Q: How does a nanobody grip a surface that mixes acidic and basic side chains with small hydrophobic patches? That is the problem at this site on a DUF6879 domain-containing protein from Nocardiopsaceae.

Target: MREYLNDDDFTALFRSYRYTAWRLETRRYYGNVGEDKQFQEWLAGKDPGVEWLRPWLGMVREELAKGKRMERVRIVDNPPSDYLRWELWATPYNLAVGEDIRYLSRDHPIVAELPDEDFWIFDSRTLARFEFDGDDVAGIWLDDTPEAVVTALAARDAAWHHALTYTDYLAARVG

Starting nanobody: DVQLQASGGGSVQAGGSLRLSCVASQNIDDFHFMGWYRQVPGSQRERVALIIRDSTIYAGSVEGRFTISRDNAKNSIYLQMNNLKPEDSAVYYCRALRRRSYWGQGTQVTVSS

Structure prediction before any mutation:
């Protein structure tokens, strides 16, 4: 039997890892992550501000000031959806606190070799896997299965190797 | 199945110290998290101290006064509680997390003014 992490446990992972946190993002939309109102305001042409993102950015700033790294790859569609345009709008705020978020087209051949699931892996050892109900995160759980960890590390290497930096992705998209 | 045995609770005057122990039935290196939680009747359990690999996290209210530690040879974690205050009175539970949580039985800590 497995148990989903509560919010305190999930936050503790970010507060306690020593060296690296790495994320694969595979979903086209995330329905229940606390930003839906701001996304809708932004779609309507309003400035949602950044207060909704400030708690995350504050924590990340504090943790990365200790010399740790936080990195992500987002698997994305071409042409970009409105949700992806929203994510791209927000990305500079994440980069400003030291996150490294890179972008990999879903059409890239390597994506067929990646798991079709979201996860965080901390210090190349602690694997937090996401479960979804439709577009909503149903829960996040820790998987200590050696094969699952190795698979996640291989996915990290492959995705990171092929992903474009934010700046390079924007430049390529314009062309 | 994992068994956790918590002990070390008791009564103490404010300013005093207590040391809680939690013995696991298996190697404590197997767990992602181990920690101490406390509960006052009518409230939710709250995290007091957590050990994850080589890192520790404390609740703000106990930082500087409580120290979590582990002894792998004895499959145990400890909570050293110094400078105790009446608001530290609660039932204390140890927890170990792998794929699910395992909880010890509570041990009562009572701090009188």
């Amino acid at each position: 039997m497995r148990e989903y992490l509560n919010d305190d446990d999930f936050t503790a992972l970010f507060r306690s890892y020593r060296y690296t946190a790495w994320r694969l993002e595979t979903r086209r939309y995330y329905g229940n992550v606390g930003e839906d109102k701001q996304f809708q305001e932004w779609l309507a042409g309003k400035d949602p501000g950044v207060e909704w993102l400030r708690p995350w950015l504050g924590m990340v700033r504090e943790e990365l000031a200790k010399g740790k790294r936080m990195e992500r790859v987002r698997i994305v569609d071409n042409p970009p959806s409105d949700y992806l345009r929203w994510e791209l709008w927000a990305t500079p705020y994440n980069l400003a606190v030291g996150e490294d978020i890179r972008y990999l087209s879903r059409d890239h051949p390597i994506v067929a070799e990646l798991p079709d699931e979201d996860f965080w892996i901390f210090d190349s050892r602690t694997l937090a896997r996401f479960e979804f109900d439709g577009d909503d995160v149903a829960g996040i759980w820790l998987d200590d299965t050696p094969e699952a960890v190795v698979t996640a590390l291989a996915a990290r290497d492959a995705a990171w190797h092929h992903a474009l930096t934010y700046t390079d992705y924007l430049a390529a998209r314009v062309g | 199945d994992v068994q956790l045995q918590a002990s070390g609770g008791g009564s103490v005057q404010a300013g005093g110290s207590l040391r809680l122990s939690c013995v696991a039935s298996q190697n404590i290196d197997d767990f992602h998290f181990m920690g101490w939680y406390r509960q006052v009747p009518g409230s939710q359990r709250e995290r007091v101290a957590l050990i994850i690999r080589d890192s520790t996290i404390y609740a703000g209210s106990v930082e500087g006064r409580f120290t979590i530690s582990r002894d792998n040879a004895k499959n145990s974690i400890y909570l050293q509680m110094n400078n105790l205050k009446p608001e530290d009175s609660a039932v204390y539970y140890c927890r170990a997390l792998r794929r699910r949580s395992y909880w010890g039985q509570g041990t009562q800590v009572t701090v009188s003014s």

A: It has to balance charge pairing against packing. All structures and binding effects here are computed, not measured. Numbering runs sequentially along each chain, without an antibody scheme, and mutations are always in the binder.

Q: Glutamine in place of Ile52, with phenylalanine in place of Arg99: good idea or bad idea for binding?

A: Bad idea; predicted binding drops sharply. In CDR2, Ile52 rests against target Ala12 and Ser16. In CDR3, Arg99 forms a salt bridge with target Asp144, which phenylalanine cannot do. No reliable pose emerges, so the cause is uncertain. The start remains the working design.

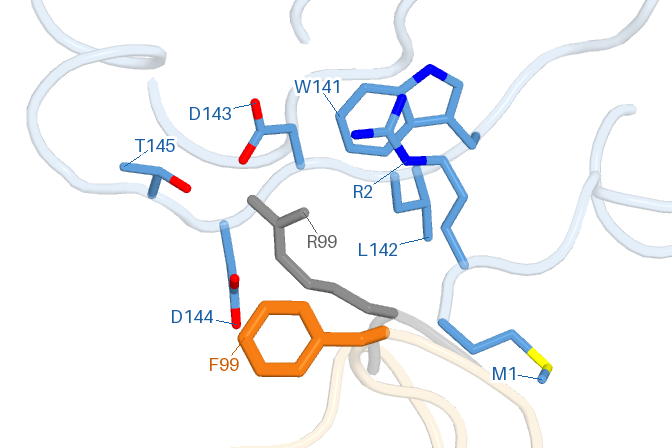
Phenylalanine replacing Arg99, overlaid on the earlier pose near target Met1 and Asp144, with the old side chain gray, the new orange and target residues blue. Here and below, any dashes link polar atoms that lie close in one sampled model; the description keeps to bonds found in a majority of the models.

Q: True or false: histidine in place of Arg53, with asparagine in place of Arg100, weakens binding.

A: False, it is predicted to strengthen it. Arg53 in CDR2 crowds target Arg125 with a like charge. Histidine keeps the packing, probably eases the repulsion, and hydrogen-bonds to target Thr126. In CDR3, Asn100 bonds to the backbone of target Met1 and Glu3, which arginine only grazes. Either could help, and both enter the working design.

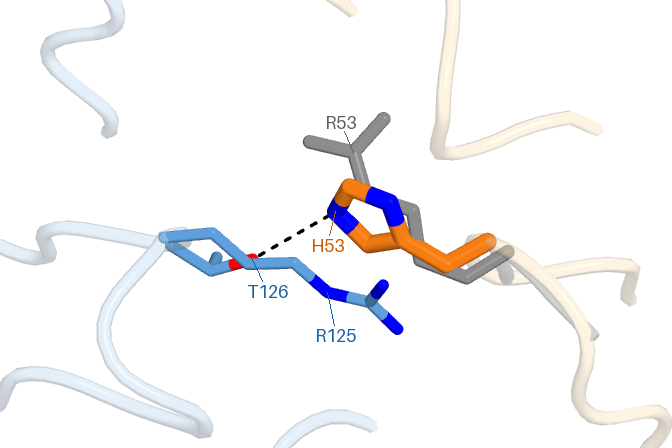
Histidine replacing Arg53, beside target Arg125 and Thr126.

Q: Does tyrosine in place of His53, with alanine in place of Ser55, reduce binding?

A: Yes, greatly, in the prediction. Tyr53 loses the hydrogen bond to target Thr126, and Ala55 lacks the hydroxyl that bonds to the backbone of target Ser16. The pose shifts, plausibly because both CDR2 anchors are gone. Neither mutation stays.

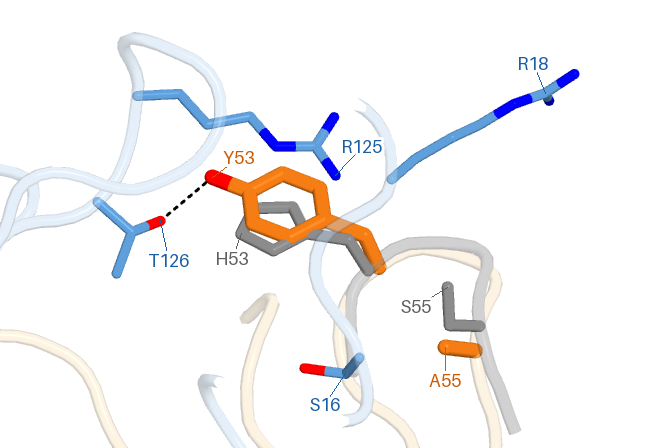
Tyrosine replacing His53 and alanine replacing Ser55, near target Ser16, Arg125 and Thr126.

Q: Do tyrosine in place of Phe33, threonine in place of Ile52 and threonine in place of Asn100 tighten or loosen the modelled complex?

A: They tighten it. In CDR1, Tyr33 adds a hydrogen bond to the backbone of target Asp9. The smaller Thr52 lies against target Arg15 and Ser16, while Thr100 trades backbone bonds for packing on target Glu3. The binder repositions, moving His53 to target Arg18, so credit is hard to assign. This becomes the working design.

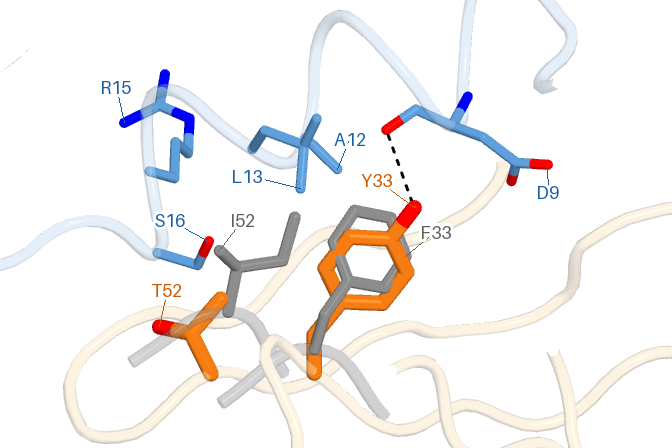
Tyrosine replacing Phe33 and threonine replacing Ile52, near target Asp9, Ala12 and Ser16, with the old binder overlaid on the new pose.

Q: Histidine in place of Leu50 and tyrosine in place of Asp54: good idea or bad?

A: Bad; predicted affinity plunges, and the pose is unresolved. In CDR2, Leu50 makes a nonpolar contact with target Ala12, which histidine may suit less well. Asp54, though close to acidic target Glu63, pairs with target Lys66, and tyrosine removes that charge. Both are discarded.

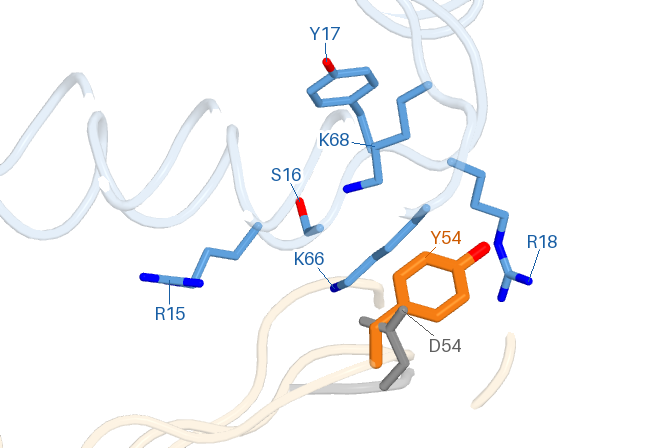
Tyrosine replacing Asp54, overlaid on the earlier pose near target Arg18 and Lys66.

Q: True or false: phenylalanine in place of Tyr33, with arginine in place of His53, weakens binding.

A: False; predicted binding barely shifts. Phe33 gives up the backbone bond but packs against target Asp9 and Ala12. Arg53 keeps contact with target Arg18 despite their like charges. The effects may be small or may cancel, and the working design stands.

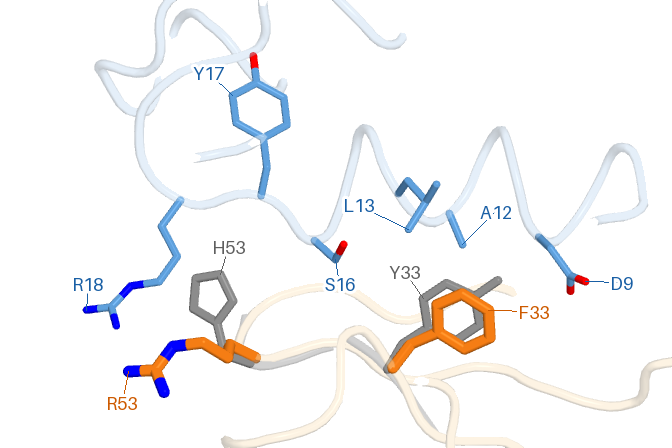
Phenylalanine replacing Tyr33 and arginine replacing His53, near target Asp9, Ala12 and Arg18.

Q: Do glutamine in place of His32, tyrosine in place of His53 and histidine in place of Arg95 reduce binding?

A: Yes, the predicted loss is large. His32 in CDR1 nestles against target Leu13 and Thr126, and His53 against target Arg18. Arg95 in CDR3 bridges target Glu3 and Asp9, a job that mostly neutral histidine should do poorly. Without a dependable pose, that remains an inference. None is kept.

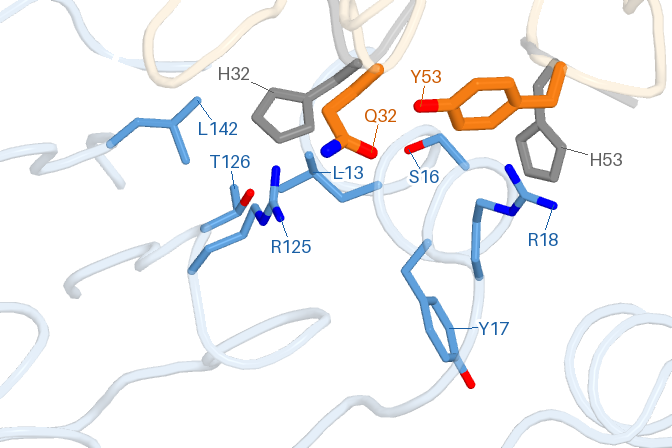
Glutamine replacing His32 and tyrosine replacing His53, near target Leu13, Arg18 and Thr126.

Q: Does tyrosine in place of Asp54, with lysine in place of Arg95, tighten or loosen the modelled complex?

A: It loosens it greatly, leaving no clear pose. Lysine retains the charge but lacks arginine's broad head for engaging two carboxylates. Yet losing Asp54's bridge to target Lys66 could suffice alone. The pair is dropped.

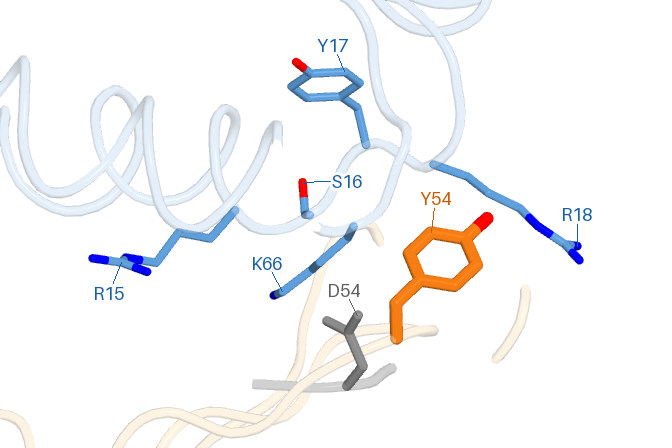
Tyrosine replacing Asp54, near target Arg18 and Lys66.

Q: Tyrosine in place of His32, leucine in place of Tyr33 and glutamine in place of Asp54: good idea or bad?

A: Bad; computed binding falls steeply. Tyr32 gains hydrogen bonds to target Ser16 and Thr126, but Leu33 scarcely reaches target Asp9 and Ala12, and neutral Gln54 forfeits the bridge to target Lys66. Those losses seem to outweigh the new bonds, so the working design is unchanged.

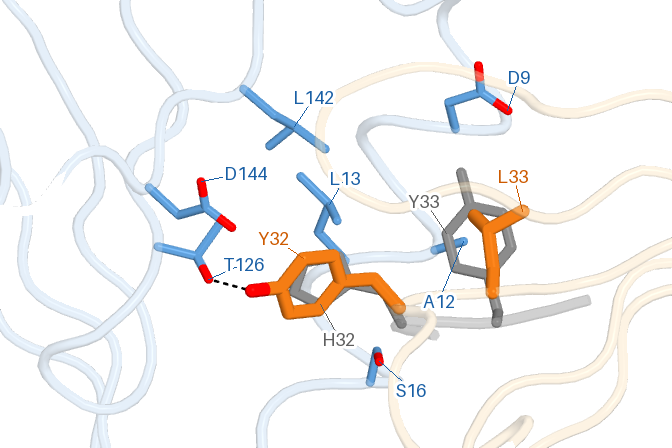
Tyrosine replacing His32 and leucine replacing Tyr33, near target Asp9, Leu13 and Thr126.

Q: True or false: aspartate in place of Thr52, with serine in place of Arg99, weakens binding.

A: True, it is predicted to be far weaker, with no trustworthy pose. Aspartate may be costly to bury where Thr52 meets target Arg15 and Ser16. Arg99 only brushes target Leu142 and Asp144 here, though its charge may still matter. Neither carries forward.

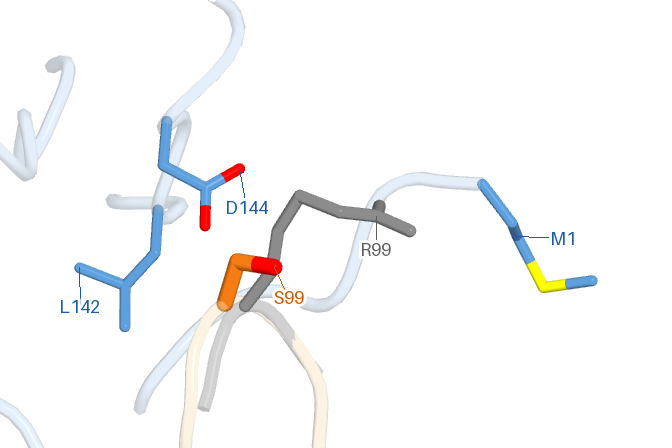
Serine replacing Arg99, overlaid on the earlier pose near target Leu142 and Asp144.

Q: Does phenylalanine in place of Tyr33, with tyrosine in place of Ser55, reduce binding?

A: No, predicted binding increases. Phe33 again packs against target Asp9 and Ala12. Position 55 exchanges serine's hydrogen bond to target Lys66 for one to target Arg15, and aromatic rings sit well against arginine. Tyr55 is the likelier contributor, since Phe33 brings no net gain when paired with Arg53, but it is never tested alone. Both join the working design.

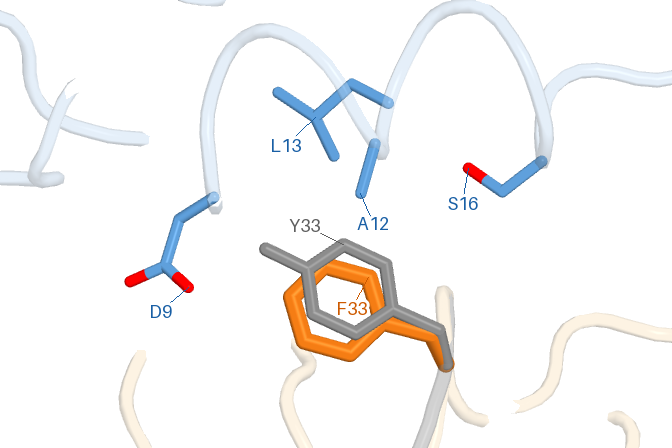
Phenylalanine replacing Tyr33, near target Asp9, Ala12 and Leu13.

Q: Does methionine in place of Leu97, with arginine in place of Ser101, tighten or loosen the modelled complex?

A: It loosens it. In CDR3, Met97 largely loses leucine's packing against target Leu142. Arg101 bridges target Glu3 and Asp9, but Arg95 loses its own bridge to that glutamate, suggesting that the arginines compete. Both mutations are set aside.

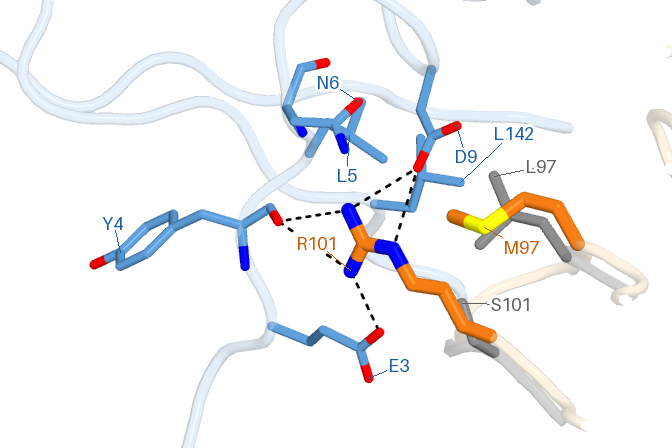
Arginine replacing Ser101 and methionine replacing Leu97, near target Glu3, Asp9 and Leu142.

Q: Threonine in place of Phe33, serine in place of Arg95 and lysine in place of Arg98: good idea or bad?

A: Bad; expected affinity drops a long way. Thr33 hardly reaches target Asp9 and Ala12, Ser95 loses both salt bridges, and position 98 stays marginal. The pose shifts, probably because two anchors shrink at once. None is retained.

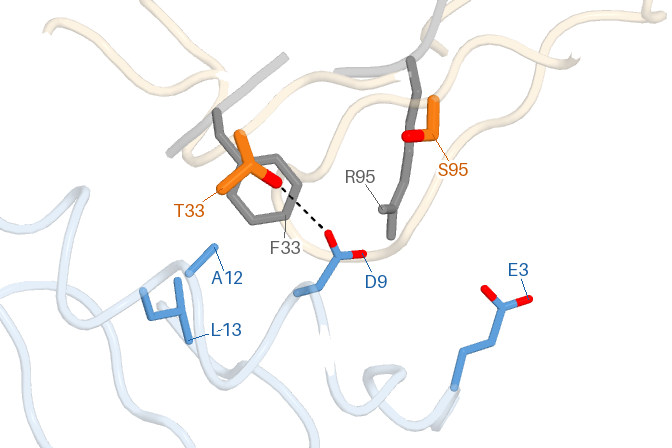
Threonine replacing Phe33 and serine replacing Arg95, near target Glu3, Asp9 and Ala12.

Q: True or false: arginine in place of His53, with alanine in place of Ser101, weakens binding.

A: True, according to the prediction. Arg53 brings a like charge to target Arg18, whose bridge to binder Asp29 disappears. Ala101 loses serine's hydrogen bonds to target Glu3, and Arg95 lets go of that glutamate too. Arg53 is tolerated in an earlier design, which points tentatively to Ala101. The working design stays.

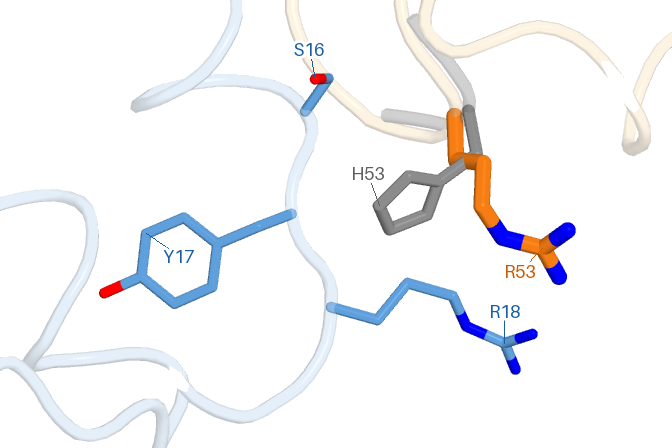
Arginine replacing His53, beside target Arg18.

Q: Do methionine in place of Asp29, glutamate in place of Asp54 and proline in place of Arg98 reduce binding?

A: Yes, severely in the model, and no pose is convincing. Methionine cannot keep CDR1's salt bridge to target Arg18. Glutamate preserves the charge facing target Lys66 but changes its reach, and proline may distort CDR3. The causes cannot be separated, and all three are dropped.

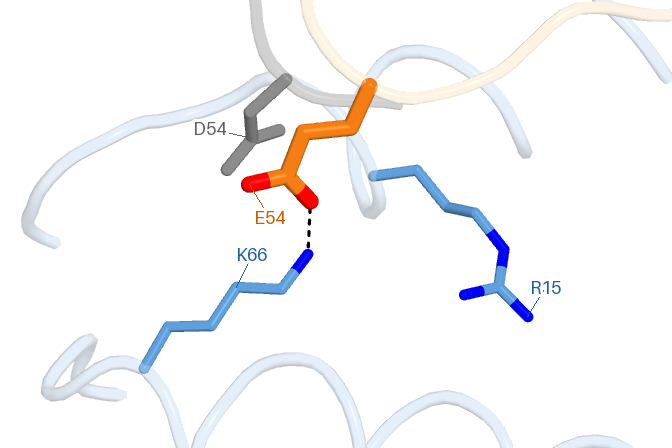
Glutamate replacing Asp54, near target Arg15 and Lys66.

Q: Does isoleucine in place of Leu50, with arginine in place of Leu97, tighten or loosen the modelled complex?

A: Neither; it is essentially unchanged. Position 50 moves from target Ala12 to Asp8. Arg97 trades packing against target Leu142 for salt bridges with target Glu3 and Asp9, while Arg99 loses its bridge to target Asp144. Gains and losses appear to balance, so neither is adopted.

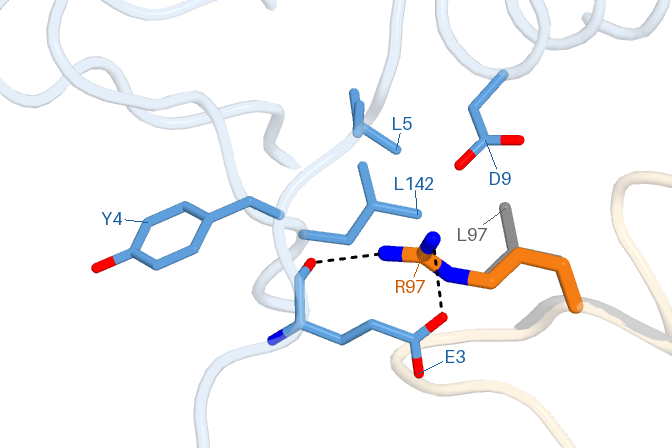
Arginine replacing Leu97, near target Glu3, Asp9 and Leu142.

Q: Which design comes out best?

A: The one differing from the start by Thr52, His53, Tyr55 and Thr100. It is predicted to bind far better, with a confidently modelled interface.

Its sequence: DVQLQASGGGSVQAGGSLRLSCVASQNIDDFHFMGWYRQVPGSQRERVALITHDYTIYAGSVEGRFTISRDNAKNSIYLQMNNLKPEDSAVYYCRALRRTSYWGQGTQVTVSS

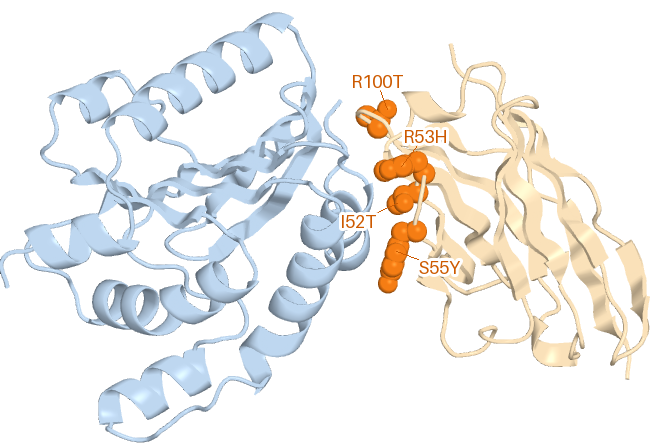
The final complex, with the target pale blue, the binder pale orange and side chains differing from the start as orange spheres.

Q: What does this target want from a binder?

A: The predictions favor charges matched to each patch: Arg95 for target Glu3 and Asp9, framework Arg47 and CDR3 Arg99 for target Asp8 and Asp144, and Asp29 and Asp54 for target Arg18 and Lys66. Between these, they favor an aromatic ring at 33, compact neutral Thr52, and Tyr55 against target Arg15. Ser101 supplies hydrogen bonds to target Glu3, and histidines at 32 and 53 add packing.

They disfavor designs that replace Asp54, Arg95 or Arg99, shrink the ring at 33, or lose Ser101, although those mutations always come with others. Extra arginines aimed at already paired acids bring no predicted gain.